The target is a TNase-like domain-containing protein from Candidatus Roizmanbacteria.

Target sequence: MARKLTAKYLEKRKVPKVLIAGLILASVLGWTGWKNLDKIKNYYQIRQIFPIKTKAVIVTDGDTFTIKNGMTVRLLGIDAPNRGISGYDEAKNYLSSLILNRSLSFEYDRYQDDKYGRILAYVWTDCFSEIKPFCRNNKALVNEIMIKKGLAKPVVYSDRAKLKYQDLFLSITPQPPQYPKNPQL

Starting minibinder: SEDEDIERRVRVMAELVLERVAELEESGALSPEEAGYLRALAEFARDSSGPKAERMAVLRRIARYLQRR

Structure prediction before any mutation:
């Protein structure tokens, strides 16, 4: 007795909608045999995939880094120079000094990830002496600091809902460059 | 490369999803049947030679579902 696997049949049996979508997707992509699951596997303890608190382990550039669980994070609402563009090393090195080996707190906007599997977040660090001018309530917003230092630019997505901090980021006048010959600058 | 980065992210997300499924099954938050389906889907997306974009999309849907648990 073969039953037709339709969305309505599966919902009637209280199958979660993610499983229904997965069944349809596997069929479209030619993925077969996945219903052949008979065993419960023992797995290691698991932390949340989109964490609230974590540590940075690798910095890729001035707006992208990797966290303890191996996920890649993209700093939401800012854009730093890519590899091969002027300012890449400066932005990467400064971000590294700001976040590596520090406890970070993530704040999410409407979207927690992108189609490339990156976490999209506002990243907060605890206040410390070198960043004290940027701190509010003993914390600092890393996304904002990168703009204030002139190391990244704010991003406007005109085809989407406005980001929580878009107006804040657009309002920032970046710090001027430091020149050794004339210290009043 | 970009393709190598996306393939790495697929594998990272798949392993995290599989670990979370196992944790939720052990705690009783997922039934063995639900855990079995999610595990199979994640393993298929991880191991398939299919398009990386579709594999990533499957894993992202599972991950979002699991995070709300």
């Amino acid at each position: 007795m073969a039953r037709k696997l339709t969305a309505k049949y599966l919902e009637k049996r209280k199958v979660p909608k993610v499983l229904i979508a997965g069944l349809i997707l596997a069929s479209v992509l030619g993925w077969t045999g996945w219903k052949n699951l008979d065993k419960i596997k023992n797995y290691y303890q698991i932390r949340q995939i989109f964490p609230i608190k974590t540590k940075a382990v690798i910095v890729t550039d001035g707006d992208t880094f990797t966290i303890k669980n191996g996920m890649t994070v993209r700093l939401l609402g800012i854009d730093a120079p890519n590899r091969g563009i002027s300012g890449y090393d400066e932005a990467k090195n400064y971000l590294s000094s700001l976040i590596l080996n520090r406890s970070l707190s993530f704040e999410y906007d409407r979207y927690q990830d992108d189609k490339y599997g990156r976490i999209l977040a506002y990243v907060w660090t605890d206040c410390f002496s070198e960043i004290k001018p940027f701190c509010r309530n003993n914390k600092a917003l890393v996304n904002e600091i990168m703009i204030k230092k002139g190391l990244a630019k704010p991003v406007v997505y005109s085809d989407r809902a406005k980001l929580k901090y878009q107006d804040l980021f657009l309002s920032i006048t970046p710090q001027p460059p430091q020149y050794p010959k004339n210290p009043q600058l | 490369s970009e393709d190598e980065d996306i393939e790495r992210r697929v594998r990272v997300m798949a392993e995290l999803v599989l670990e979370r499924v196992a944790e939720l099954e052990e705690s009783g938050a997922l039934s063995p049947e639900e855990a079995g389906y999610l595990r199979a889907l994640a393993e298929f997306a991880r191991d398939s030679s299919g398009p990386k974009a579709e594999r990533m999309a499957v894993l992202r849907r599972i991950a979002r579902y699991l995070q709300r648990r």

All structures and outcomes here are computed predictions, and no binding was measured.

The binder variant R39->M/E43->G scores below the starting design, which is kept. Both positions lie in helix 2, and neither original residue makes a lasting contact with the target, yet the model cannot place the variant reliably. Lost contacts do not explain this. Glycine may weaken the helix, though its effect cannot be separated from the methionine's.

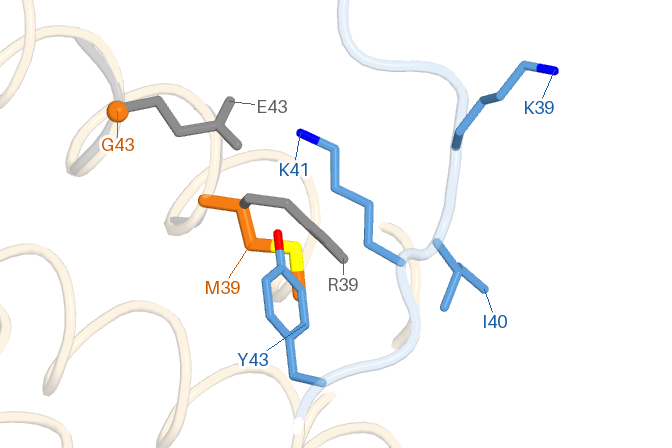
R39->M/E43->G overlaid on the earlier pose near target K39, I40, K41 and Y43, with old side chains gray, new ones orange and target residues blue. Each close-up shows one of several predicted models, with close polar atoms joined by dashes; the text counts only contacts that most of the models share.

L16->A/Q67->L is predicted to be severely damaging. In the starting design, L16 in helix 1 rests against target N69 and M71, while Q67 in helix 3 lies against target F50 and hydrogen-bonds to its backbone and to target Q112. Alanine offers much less nonpolar surface, and a leucine side chain cannot form hydrogen bonds. Either loss could explain why no dependable binding mode emerges.

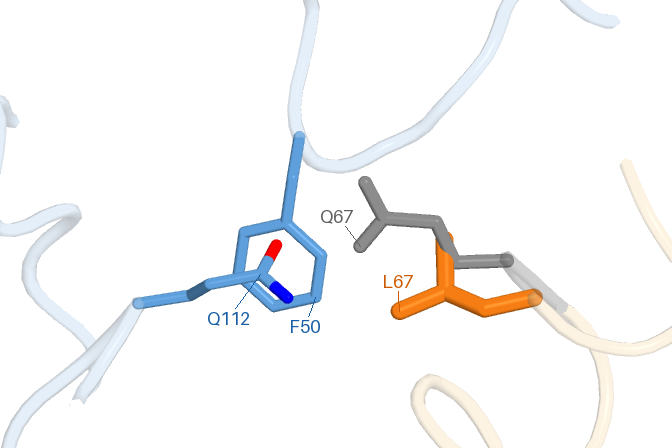
Q67->L overlaid on the earlier pose, with target F50 and Q112.

L16->I/Y65->I ranks lower than the starting design. The binder shifts, with I16 keeping the contacts to target N69 and M71 and adding target I49, which binder L66 now also touches. Position 65 in helix 3 stays off the interface. Extra contacts therefore need not improve a design. Isoleucine branches close to the backbone and may suit these helices less well.

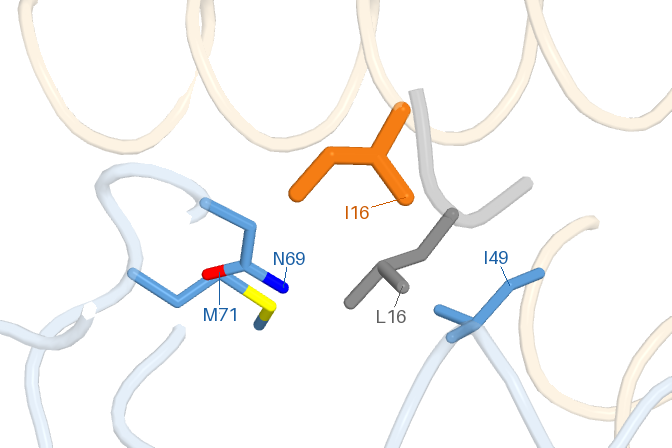
L16->I with target I49, N69 and M71.

With R55->E/I62->L, the design is much less likely to bind, by the model. Neither helix 3 residue consistently touches the target beforehand, so contacts do not account for the variant's uncertain placement. The charge reversal or the altered side-chain shape might disturb the binder's own fold.

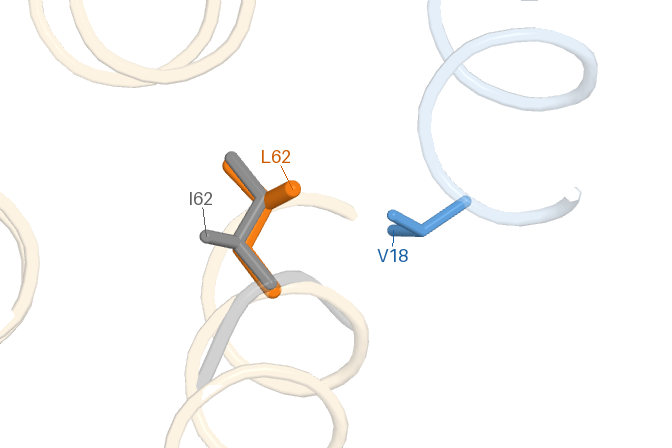
I62->L overlaid on the earlier pose, near target V18.

E19->R/Q67->L scores far below the starting design and yields no reliable complex. Binder E19, in helix 1, has no regular partner on the target in that design, whereas replacing Q67 again removes the amide that bonds to target F50 and Q112. A second large drop involving leucine here casts suspicion on that loss, although each comes with another substitution.

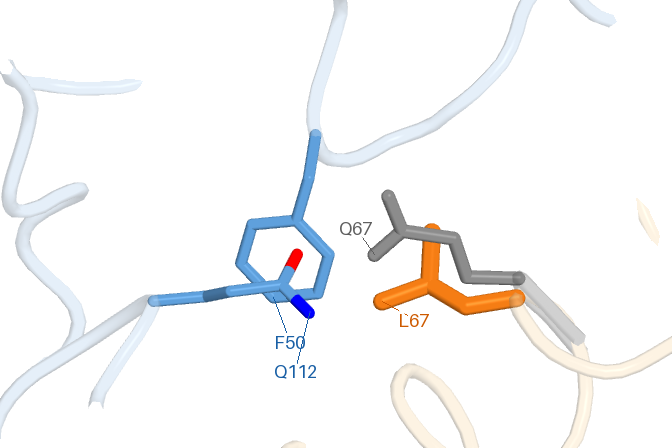
Q67->L beside target F50 and Q112, superimposed on the earlier pose.

R9->W/Q67->V is expected to reduce affinity sharply. Binder R9, in helix 1, hydrogen-bonds to the backbone of target Y116 and lies along target R118 despite their like charges. A rigid tryptophan probably cannot reproduce that reach, and valine, like leucine, lacks the polar end of Q67. The model finds no convincing arrangement, and either substitution could be responsible.

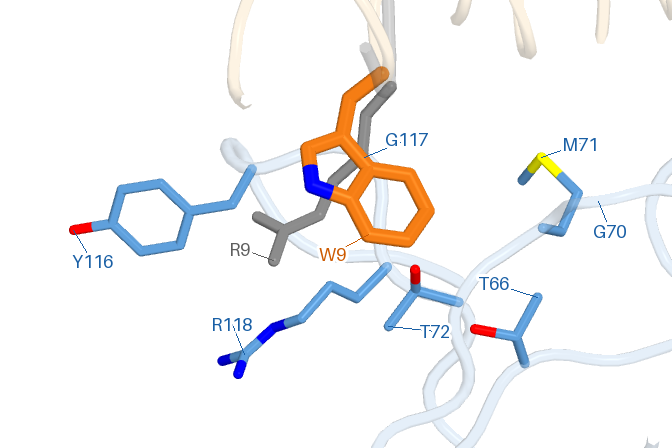
R9->W overlaid on the earlier pose, with target T72, Y116, G117 and R118 among its neighbors.

Y37->M/A63->F ranks far lower than the starting design, with no clear docking position. Binder Y37, in helix 2, originally touches target L19, and A63, in helix 3, sits against target I49 and F50. A site close enough for alanine's methyl group to touch may have no room for a phenyl ring, though losing the tyrosine could also matter.

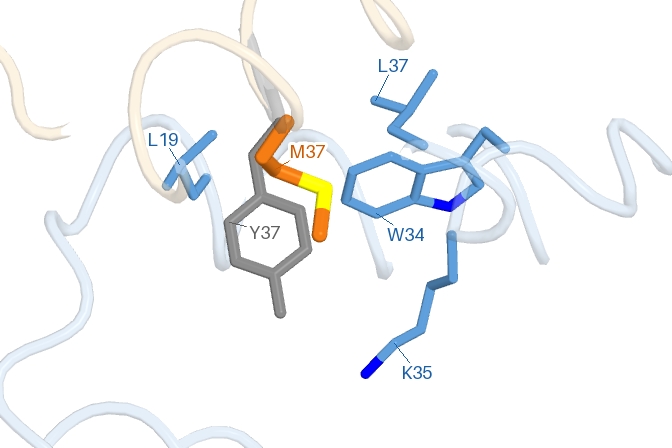
Y37->M overlaid on the earlier pose, with target L19, W34, K35 and L37.

The model predicts L16->W/M56->I to be highly damaging, so the starting design remains the best design so far. Tryptophan may be too bulky for the place binder L16 occupies beside target N69 and M71. In helix 3, M56 lies against target G117, where a flexible chain may follow the backbone better than branched isoleucine. Both ideas rest on the starting structure, because the variant's pose is uncertain.

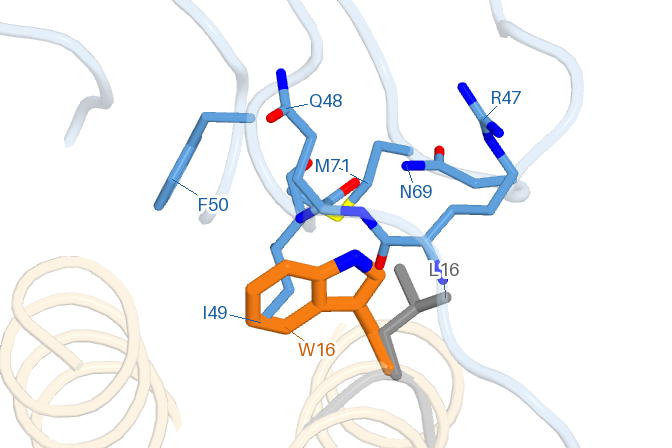
L16->W superimposed on the earlier pose near target I49, F50, N69 and M71.

M13->W/F44->H scores far above the starting design and becomes the best design so far, with both substitutions carried forward. In helix 1, M13 touches only target M71 and G117. The pose shifts, and W13 retains these contacts, reaches target I49, F50, D113 and I119, and hydrogen-bonds to the G117 backbone. Tryptophan suits such a site, offering a broad ring to nonpolar side chains and an NH to a backbone carbonyl. Binder R9 also gains packing against target T72 and G117. Position 44 in helix 2 stays off the interface, making W13 the likelier cause, though it is not tested alone.

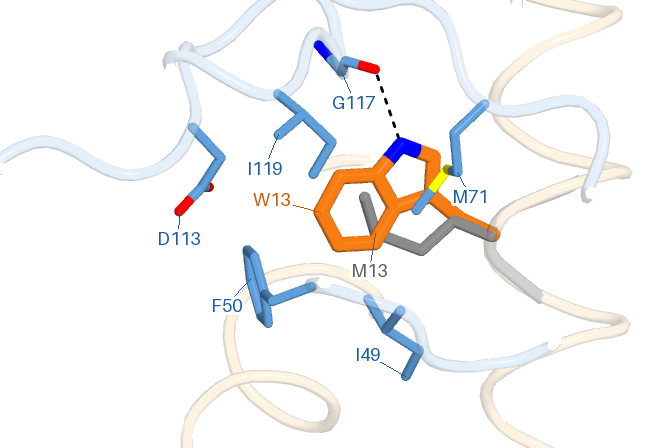
M13->W with target I49, F50, M71, D113, G117 and I119, the old binder overlaid on the new pose.

R9->K/A63->M is much less likely to bind than the best design so far, according to the model, which cannot settle on a pose. Binder R9 now hydrogen-bonds to both target T72 and the Y116 backbone. Lysine keeps the charge but lacks arginine's flat, branched head for bridging such partners. Methionine may also crowd target I49, as phenylalanine at position 63 might.

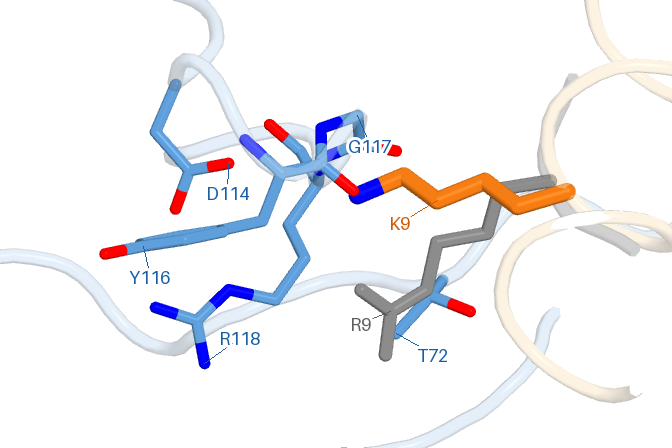
R9->K overlaid on the earlier pose, with target T72, Y116, G117 and R118.

For R9->E/V12->Y, a large reduction in affinity is expected. Glutamate might seem a natural partner for target R118, but it is shorter than arginine and cannot donate the same hydrogen bonds. Binder V12, also in helix 1, fits against target G70 and M71, where tyrosine may be too large. No trustworthy complex is predicted, so any benefit from the opposite charge is not evident.

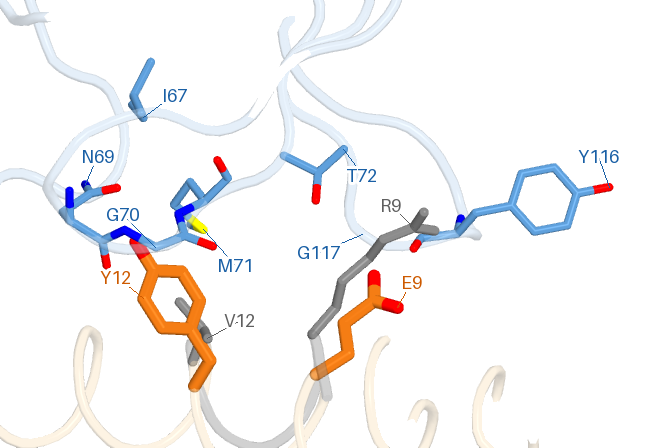
R9->E/V12->Y superimposed on the earlier pose near target G70, M71, T72, Y116 and G117.

R8->T/R60->Y ranks much lower than the best design so far. Binder R8, in helix 1, hydrogen-bonds to target T72 and the G70 backbone. R60, in helix 3, forms a salt bridge with target D113 and a hydrogen bond to the D114 backbone. Threonine has little reach and tyrosine has no positive charge, so the poorly defined pose may reflect lost anchoring on either helix.

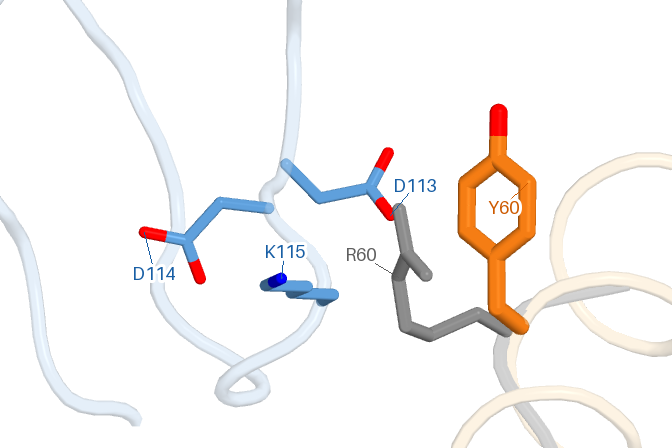
R60->Y overlaid on the earlier pose, with target D113, D114 and K115.

W13->T/E26->D is predicted to be very damaging, and the binder's placement becomes unreliable. Threonine is too small to span the surface W13 covers, from target I49 and F50 to G117 and I119. E26, in helix 1, has no persistent target contact and its replacement keeps the charge, so the missing ring is the more plausible cause.

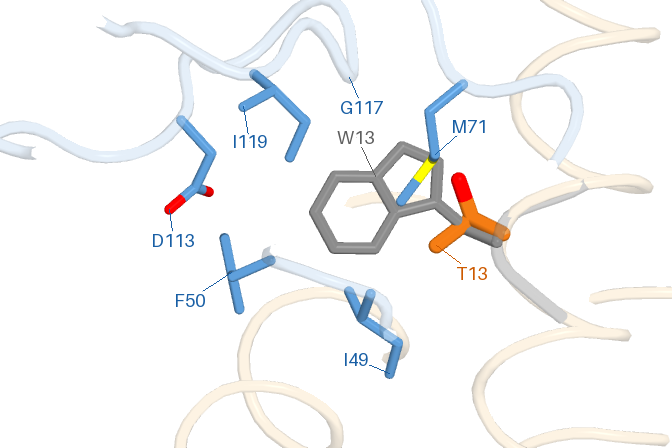
W13->T overlaid on the earlier pose among target I49, F50, M71, D113, G117 and I119.

H44->E/A53->L is predicted to be advantageous, and both substitutions join W13 in the best design so far. In helix 3, A53 makes no regular contact, but L53 reaches target Y116, and binder M56 now touches that tyrosine too. Nonpolar packing around its ring plausibly extends the interface. E44 remains away from the target, although an indirect contribution cannot be excluded.

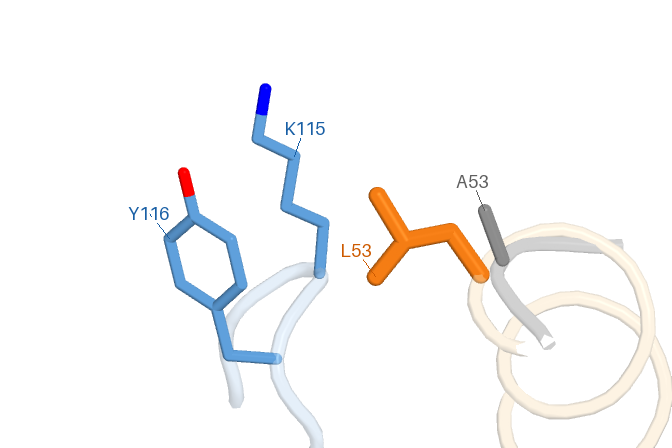
A53->L with target K115 and Y116.

M56->F/R60->I scores far below this new best design so far. Binder M56 lies against target Y116 and G117, where a rigid ring may fit poorly. Isoleucine at position 60 can supply neither the salt bridge to target D113 nor the hydrogen bond to the D114 backbone. Either change could underlie the lack of a well-defined complex.

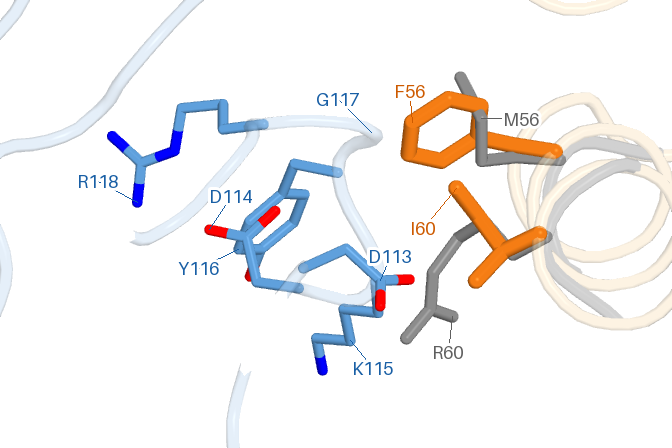
M56->F/R60->I superimposed on the earlier pose along target D113 to R118.

W13->V/R60->N is expected to reduce affinity greatly, and the model cannot dock it with confidence. Valine is nonpolar but lacks both the breadth of tryptophan and its hydrogen bond to target G117. Asparagine is polar but too short and neutral to imitate arginine at target D113. Keeping only the general character of these two side chains appears insufficient.

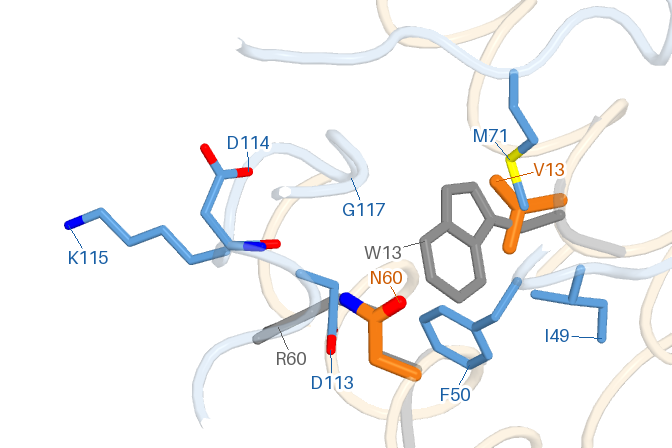
W13->V/R60->N overlaid on the earlier pose, with target I49, F50, M71, D113, D114 and G117.

The best design overall carries M13->W/F44->E/A53->L. It ranks far higher than the starting design, and its interface is predicted with confidence.

Final sequence: SEDEDIERRVRVWAELVLERVAELEESGALSPEEAGYLRALAEEARDSSGPKLERMAVLRRIARYLQRR

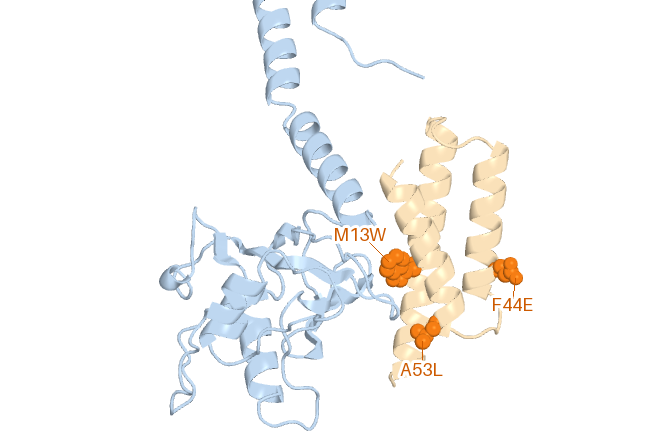
The whole final complex, with the target pale blue, the binder pale orange and side chains that differ from the start as orange spheres.

The predictions favor a binder that presents helices 1 and 3 to the target, with tryptophan at position 13 covering target I49, F50, M71 and I119 while bonding to the G117 backbone. Around it they favor small or medium nonpolar side chains: V12 against target G70 and M71, L16 against target I49, N69 and M71, and A63 against target I49. Leucine at 53 and flexible methionine at 56 extend this packing to target Y116.

The favored polar contacts come from long side chains. Binder R8 and R9 hydrogen-bond to target T72 and to the backbone at G70 and Y116, respectively. Binder R60 and R64 pair with target D113, and Q67 rests on target F50 while bonding to Q112. In the final model, binder E19 also forms a salt bridge with target R47.

The predictions argue against shrinking W13, adding bulk at 12, 16 or 63, replacing the arginines at 8, 9 or 60, putting a branched or aromatic residue at 56, and making 67 nonpolar. Positions off the interface also need care, since 44 accepts different residues but the variants at 39 and 43 and at 55 and 62 rank lower. Because every variant pairs two substitutions, each single-position preference remains an inference.